# Mutating a nanobody against a UPF0033 domain protein

The target is a UPF0033 domain-containing protein from Synechococcales, and the sequence used may be just one domain of it.

Target: MSASWADGNPDAQLDLRGIACPLNFIRTKLALERLVPGQILQVDLDRGEPQQQVTQGLESAGHGVTCCDHPEQQGAVRLQVRCHGG

Starting nanobody (VHH): QVQLVETGGGLVQAGGSLRLSCATSGFNLDYSMLGWYRQAPGKERELVASIFAYFPPTYADSVKGRFTISRDNAKNTISLEMNSLKPDDTAVYYCNIIDYLRGGAENWGQGTQVTVSS

Modelled complex:
Amino acid sequence: MSASWADGNPDAQLDLRGIACPLNFIRTKLALERLVPGQILQVDLDRGEPQQQVTQGLESAGHGVTCCDHPEQQGAVRLQVRCHGG
Amino acid sequence: QVQLVETGGGLVQAGGSLRLSCATSGFNLDYSMLGWYRQAPGKERELVASIFAYFPPTYADSVKGRFTISRDNAKNTISLEMNSLKPDDTAVYYCNIIDYLRGGAENWGQGTQVTVSS
């Protein structure tokens, strides 16, 4: 059964809270290269500039991105990134 | 082995144009912050332009609208197109790469002189 990102069961997870741009984006790209198209990577990021810039970079690369509030931390967000296959 | 070599510097009259090129080897440019810096005599080295991945390039205010940074992954080159040159643009220009596949290691070229005469 493939993971559903609505259920919080991603194919891979990455916690980048406290990691600045562009290293946070680089690590996300590298994690996505280990996935196949349609798989989901969950990424935790600081809210604000890290959230905005990583999302922009991933969408520019063709990945699908959905952002939610982090379930445990007000200053953080959780991205669900659908791998495009790039 | 990594290498950065700048070319394209020289003497040009104010209002003229130059195109700097940085030949690179040993880098994956898609995983690197790529930049041009300059240093005039007696001044601090300053960022001129930088480019990373799919993000819009960043430019120093003093060069916006006149300079364009680009990269060519197939040729492993980083370029700086400089138009409407002014005497204040006179400096040694350096190519710079921050290599995120190697832990953020910073790499510099030897520099190329640009001299803009009035």
């Amino acid at each position: 059964m493939s993971a559903s990102w609505a259920d919080g069961n991603p194919d891979a997870q990455l916690d980048l809270r406290g990691i600045a741009c562009p290293l946070n984006f680089i690590r996300t790209k590298l994690a996505l290269e280990r996935l196949v198209p349609g798989q989901i990577l969950q990424v935790d990021l600081d809210r604000g500039e890290p959230q905005q810039q990583v999302t922009q970079g991933l969408e520019s690369a063709g990945h699908g991105v959905t952002c939610c509030d982090h379930p445990e931390q007000q200053g953080a967000v959780r991205l669900q990134v659908r791998c495009h296959g790039g | 082995q990594v290498q950065l070599v700048e070319t394209g510097g020289g003497l040009v009259q104010a209002g003229g144009s130059l195109r700097l090129s940085c030949a690179t080897s040993g880098f994956n440019l898609d995983y690197s912050m790529l930049g041009w810096y300059r240093q005039a005599p007696g001044k601090e080295r300053e960022l001129v332009a930088s480019i990373f991945a799919y993000f819009p390039p960043t430019y120093a205010d003093s060069v916006k609208g006149r300079f364009t940074i680009s990269r060519d992954n197939a040729k492993n080159t980083i370029s700086l197109e400089m138009n409407s040159l002014k005497p204040d643009d006179t400096a040694v220009y350096y190519c710079n790469i921050i290599d995120y596949l190697r832990g953020g290691a910073e790499n510099w070229g030897q520099g190329t002189q640009v001299t803009v005469s009035s």

The site is helical, comprising target residues P22, L23, F25, I26, K29, L30 and E33, together with Q53, V54, Q56, G57, S60 and A61. Numbering is sequential along each chain and follows no antibody scheme.

All structures and changes in binding here are computed predictions, and none has been checked by measurement. Each variant mutates the best design so far and is compared with it. The starting nanobody cannot be placed reliably on the target.

## F55N and Y100F

Q: F55 lies in the binder's CDR2 and Y100 in CDR3, neither with known contacts yet. Are F55N and Y100F harmful or helpful to predicted binding?

A: Harmful, apparently. Trading one ring for a small amide and removing the other's hydroxyl gives no reliable pose, so contacts cannot explain the loss. The starting design stays.

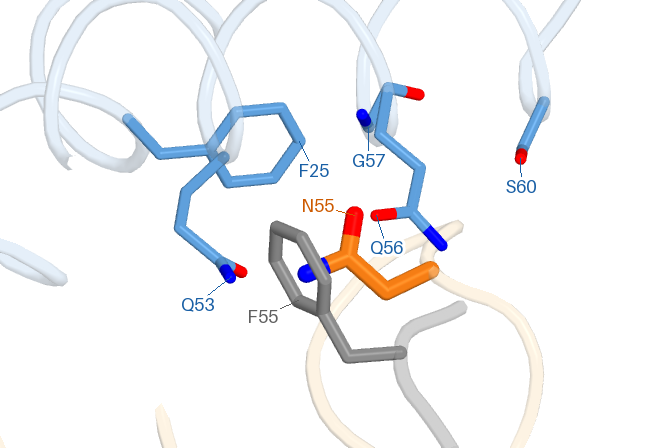
F55N near target F25, Q53 and G57, with the old side chain gray, the new one orange and target residues blue. Each close-up shows one of several predicted models, with close polar atoms joined by dashes; the description keeps to bonds found in a majority of the models.

## F52Y and A53E

Q: F52Y adds a hydroxyl and A53E a negative charge at neighboring CDR2 positions, also without known contacts. Is predicted binding up, down or flat?

A: Up, and a defined pose appears. Y52 rests against target P22, F25 and I26 and hydrogen-bonds to K29, while E53 forms a salt bridge with that same lysine. Both plausibly suit a positive charge beside a hydrophobic patch, though their shares cannot be separated. Both are carried forward.

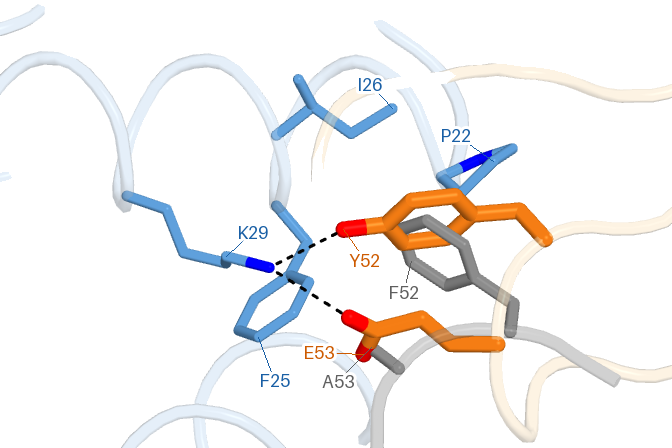
F52Y and A53E with target P22, F25, I26 and K29.

## D30E and A105R

Q: D30 in CDR1 has a backbone hydrogen bond with target K29, and A105 in CDR3 makes no lasting contact. Can you tell me whether D30E with A105R improves or worsens predicted binding?

A: Neither; it looks about neutral. E30 keeps the bond, and R105 finds no steady partner. A backbone bond probably cares little about side-chain length. Neither mutation is kept.

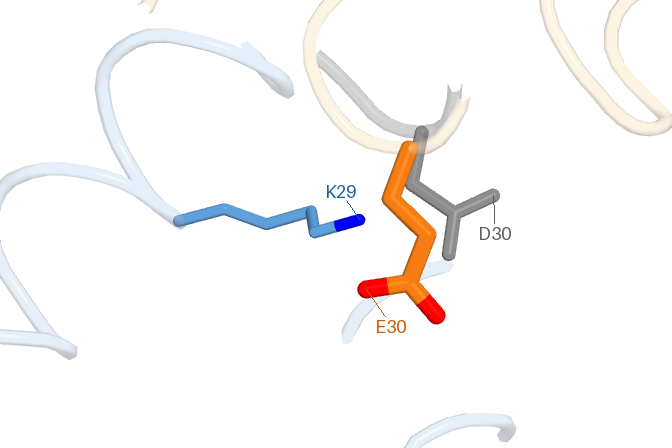
D30E beside target K29.

## F55Y and A105R

Q: The binder's F55 lies against target C21, P22, F25 and Q53, while A105 has no regular partner. Which direction does predicted affinity move with F55Y and A105R?

A: Downward, and the pose becomes uncertain. The added hydroxyl may fit poorly here, but there are no dependable contacts to confirm that. The pair is dropped.

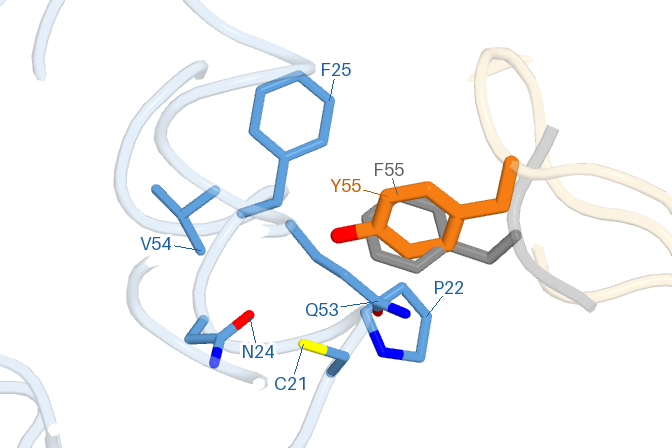
F55Y among target C21, P22, F25 and Q53.

## D30E and F55Y

Q: The binder's D30 has its backbone bond with target K29, and F55 covers target C21, P22, F25 and Q53. How do D30E and F55Y look for predicted binding?

A: Poor; it deteriorates. Yet E30 retains its bond, and Y55 keeps the packing and adds a hydrogen bond to the backbone of target Q53. The contacts do not explain the decline, and an extra hydrogen bond evidently guarantees nothing. Neither mutation is adopted.

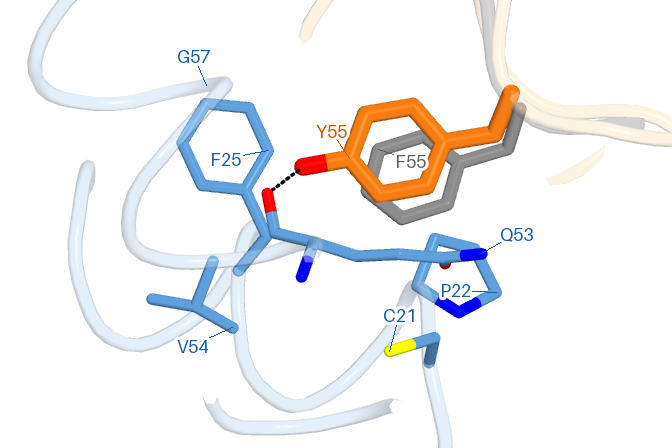
F55Y with target P22, F25, Q53 and G57.

## Y52F and I98R

Q: The binder's Y52 touches target P22, F25 and I26 and hydrogen-bonds to K29. I98 in CDR3 has no steady contact. Are Y52F and I98R harmful or helpful to modelled binding?

A: Harmful, apparently, with no dependable pose. Phenylalanine cannot make the bond to target K29, and arginine at 98 might disturb CDR3. Either could matter, and both are discarded.

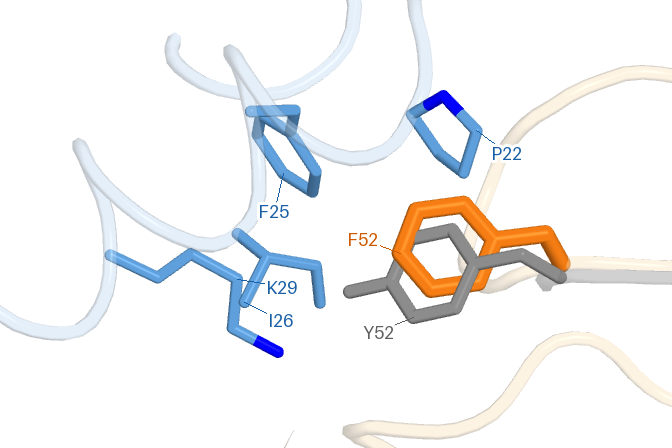
Y52F facing target P22, F25, I26 and K29.

## Y54M and Y100N

Q: Y54 in CDR2 sits against target G57 and hydrogen-bonds to its backbone, while the binder's Y100 covers target L23 and I26. Is predicted binding up, down or flat after Y54M and Y100N?

A: Down, a long way, and the pose is lost. Methionine lacks a hydroxyl, and asparagine is a small, polar partner for two aliphatic side chains. Removing both rings probably weakens two parts of the interface at once. Both tyrosines stay.

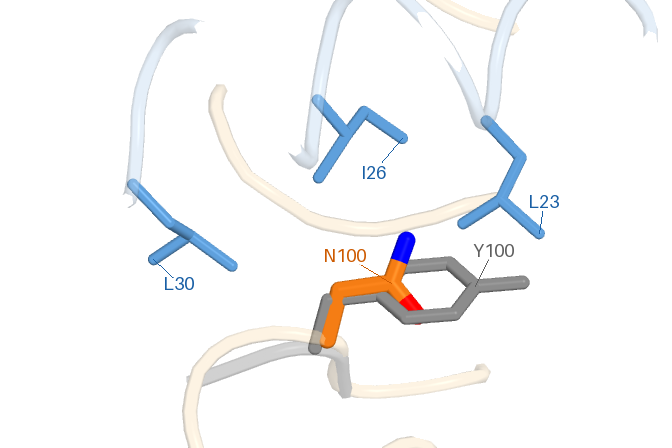
Y100N near target L23, I26 and L30, with the variant laid onto the earlier design's pose.

## Y54I and F55I

Q: The binder's Y54 contacts target G57, and F55 contacts target C21, P22, F25 and Q53. Does Y54I with F55I improve or worsen predicted binding?

A: It worsens it, leaving no clear placement. Isoleucine is hydrophobic too, but short and branched, so it may not cover a helix surface as a flat ring does. The pair is rejected.

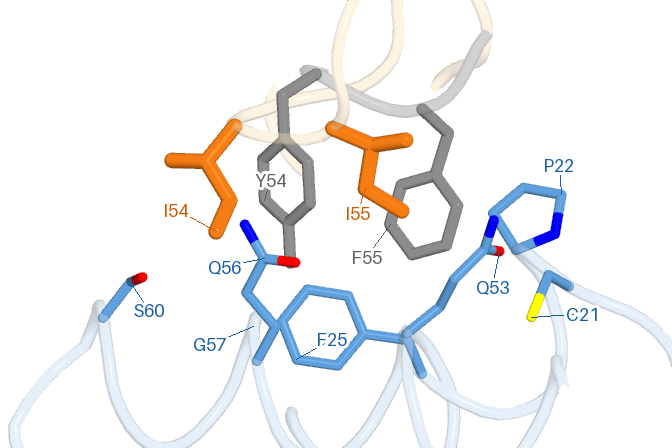
Y54I and F55I near target P22, F25, Q53 and G57.

## E53A and A105E

Q: The binder's E53 forms the salt bridge with target K29, and A105 has no stable contact. Which way does computed affinity move with E53A and A105E?

A: Downward, with the pose unresolved. Alanine cannot pair with the lysine, and a glutamate added in CDR3 does not compensate. The position of the charge probably matters more than the net charge. E53 and A105 stay.

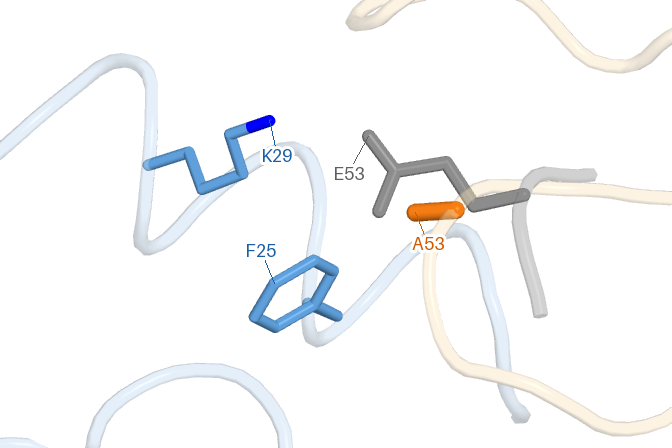
E53A beside target F25 and K29.

## Y31D and Y100F

Q: Y31 in CDR1 lies along target K29, L30 and E33, hydrogen-bonding to E33. The binder's Y100 meets target L23 and I26. How do Y31D and Y100F look for predicted binding?

A: Poor; it declines, and no trustworthy pose remains. Aspartate gives up the ring and may repel target E33, though the hydroxyl lost at 100 could also contribute. Neither mutation is kept.

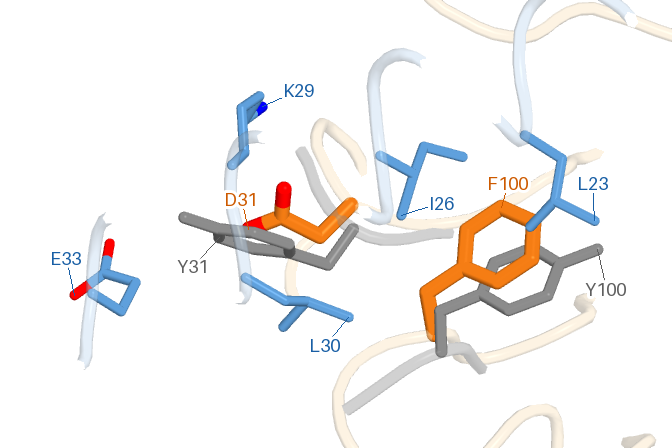
Y31D and Y100F near target L23, I26, K29 and E33, with the variant laid onto the earlier design's pose.

## Y52L and F55Y

Q: The binder's Y52 rests on target P22, F25 and I26 and bonds to K29, while F55 meets target C21, P22, F25 and Q53. Are Y52L and F55Y harmful or helpful to predicted binding?

A: Helpful, apparently, and greatly so. L52 touches only target P22. Y55 now lies against target F25, Q53, Q56 and G57, hydrogen-bonding to the backbones of Q53 and G57. The binder's Y54 gains packing against target F25 and S60, plus a backbone hydrogen bond with S60.

Both earlier variants with F55Y fared worse, and both had Y52. Perhaps the smaller leucine lets CDR2 settle where Y55 can use its hydroxyl. Both mutations are carried forward.

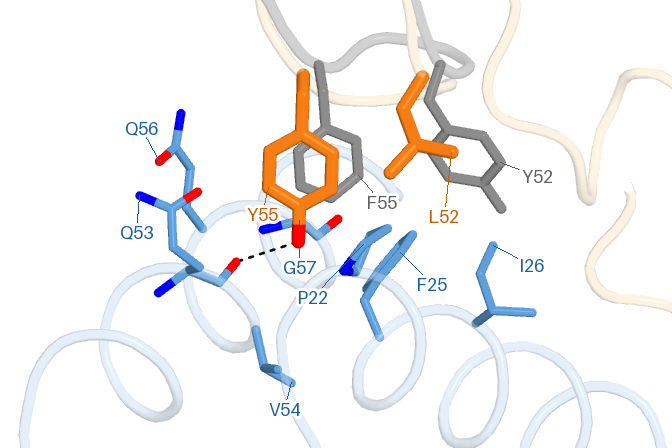
Y52L and F55Y with target P22, F25, Q53 and G57, the earlier binder laid onto this variant's pose.

## L52D and Y55L

Q: The binder's L52 touches target P22, and Y55 packs around target F25, Q53, Q56 and G57 with its backbone-directed bonds. Is modelled binding up, down or flat after L52D and Y55L?

A: Sharply down, with no settled pose. Aspartate brings charge to a nonpolar contact, and leucine offers neither ring nor hydroxyl. Both are plausible costs, and the pair is dropped.

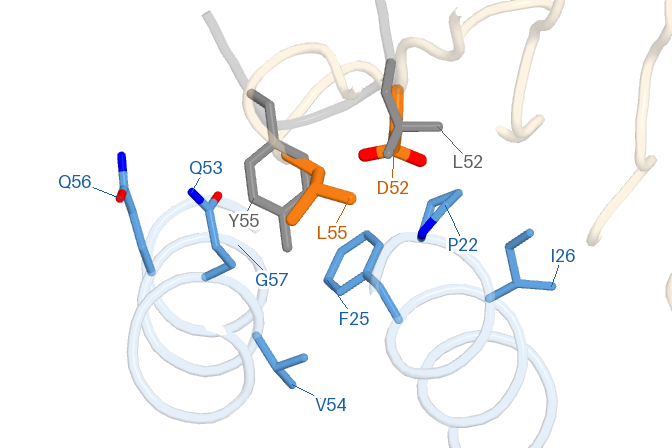
L52D and Y55L near target P22, F25, Q53 and G57.

## Y55F and Y100L

Q: The binder's Y55 bonds to the backbones of target Q53 and G57, and Y100 now rests on target P22 and I26. Can you tell me whether Y55F with Y100L improves or worsens predicted binding?

A: It worsens it, though the pose holds. L100 keeps both contacts, and the binder's Y31 gains one with target I26. F55 still touches target F25, Q53 and G57 but loses Q56 and the hydrogen bonds. That points to the hydroxyl, without clearing Y100L. Both tyrosines remain.

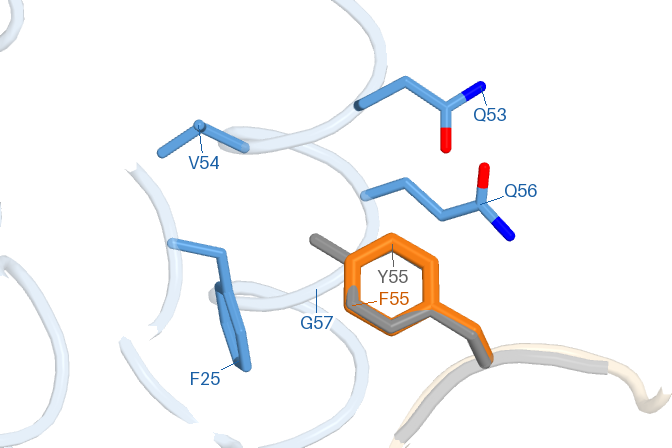
Y55F with target F25, Q53, Q56 and G57.

## Y54I and Y100W

Q: The binder's Y54 spans target F25, K29, G57, S60 and A61, with a backbone bond to S60. Y100 meets target P22 and I26. Which direction does predicted affinity move with Y54I and Y100W?

A: Steeply downward, and the placement becomes unreliable. Isoleucine probably cannot span that surface, and tryptophan may be too bulky at 100. Neither is adopted.

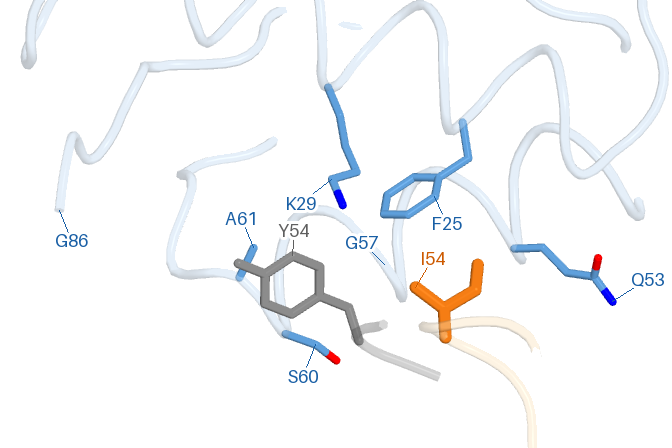
Y54I near target F25, K29, G57, S60 and A61.

## Y55L and L101D

Q: The binder's Y55 packs and bonds around target Q53 and G57, while L101 in CDR3 leans on target L30. How do Y55L and L101D look for computed binding?

A: Very poor; it falls heavily, and the pose goes too. Position 55 loses its ring and hydroxyl, and a carboxylate replaces one side of a leucine pairing. Either could account for the fall. Y55 and L101 stay.

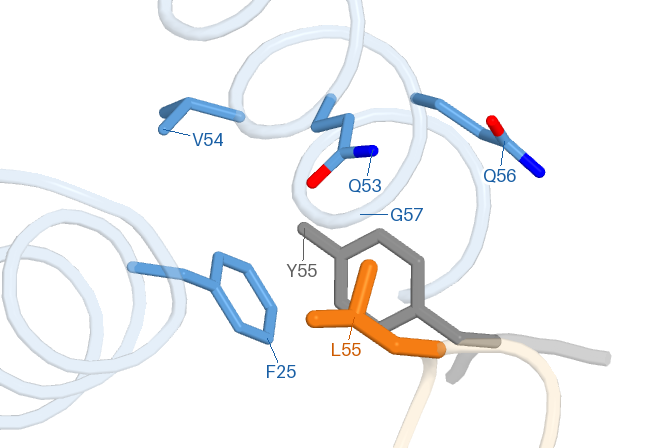
Y55L near target F25, Q53, Q56 and G57.

## D30E and A105R

Q: With L52 and Y55 in place, the binder's D30 still has its backbone bond to target K29, and A105 still lacks a steady contact. Are D30E and A105R harmful or helpful to predicted binding here?

A: Helpful, apparently. E30 keeps the bond, R105 has no consistent partner, and the binder's Y31 gains contact with target I26. That hardly explains the gain, since Y31 made the same contact in the Y55F and Y100L variant. A pair that was neutral earlier helps in this background, and both mutations are carried forward.

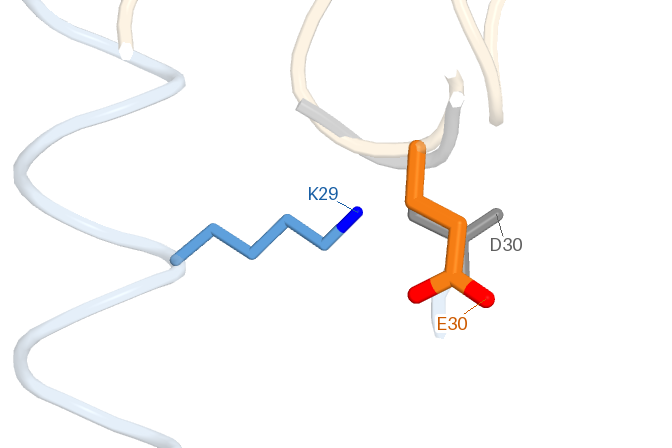
D30E next to target K29.

## E30R and L52A

Q: The binder's E30 has the backbone bond with target K29, and L52 touches target P22. Is predicted binding up, down or flat after E30R and L52A?

A: Far down, without a credible pose. Arginine may be repelled by the target's lysine, and alanine may be too short to reach its proline. The two effects cannot be separated, and neither mutation is kept.

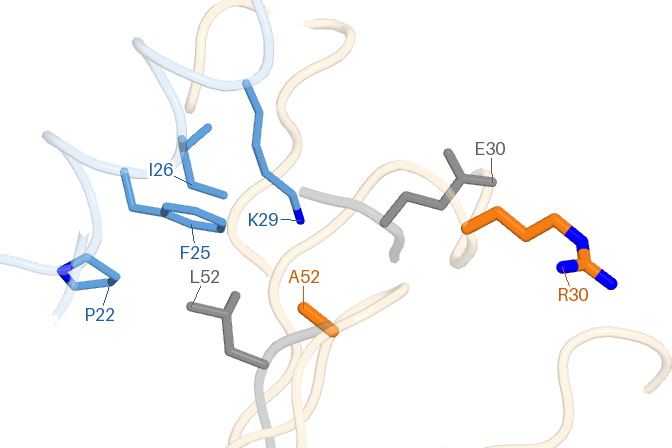
E30R and L52A near target P22, F25, I26 and K29.

## The resulting design

The best design overall carries D30E, F52L, A53E, F55Y and A105R relative to the start. It has a confidently modelled interface and is predicted to bind far better.

Its sequence: QVQLVETGGGLVQAGGSLRLSCATSGFNLEYSMLGWYRQAPGKERELVASILEYYPPTYADSVKGRFTISRDNAKNTISLEMNSLKPDDTAVYYCNIIDYLRGGRENWGQGTQVTVSS

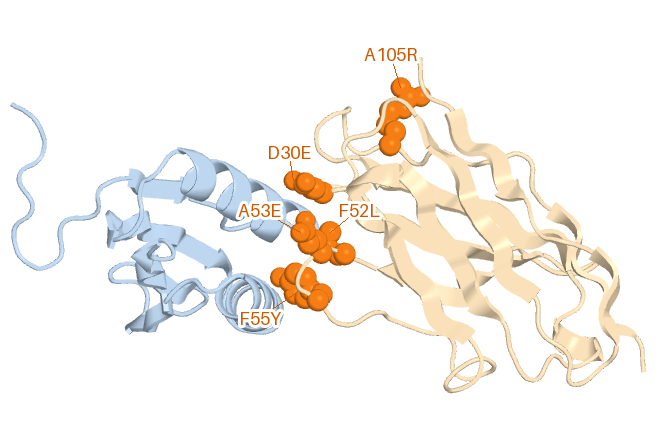
The whole complex, with the target pale blue, the binder pale orange and side chains that differ from the start as orange spheres.

## What this target wants

Because mutations came in pairs, preferences at single positions are inferences.

In CDR2, the predictions favor leucine at 52 against target P22, and glutamate at 53 to pair with target K29. They favor tyrosine at 54, spanning target F25, K29, S60 and A61. Tyrosine at 55 bonds to the backbones of target Q53 and G57, but is favored only alongside L52.

In CDR1, they favor an acidic residue at 30, whose contact with target K29 is a backbone bond, and tyrosine at 31, covering target I26, K29 and L30 and bonding to E33. The binder's M33, never varied, also touches target P22. In CDR3, Y100 covers target P22, L23 and I26, and L101 supplies a hydrophobic partner for target L30. R105 is retained without an evident interface role.

The predictions argue against aliphatic replacements for the rings at 54 and 55, aspartate at 31, 52 or 101, alanine at 52 or 53, and arginine at 30. No variant replacing Y100 comes out ahead. Overall, they favor rings and leucines over the target's nonpolar surface, hydroxyls that reach its backbone or E33, and a negative charge beside its K29.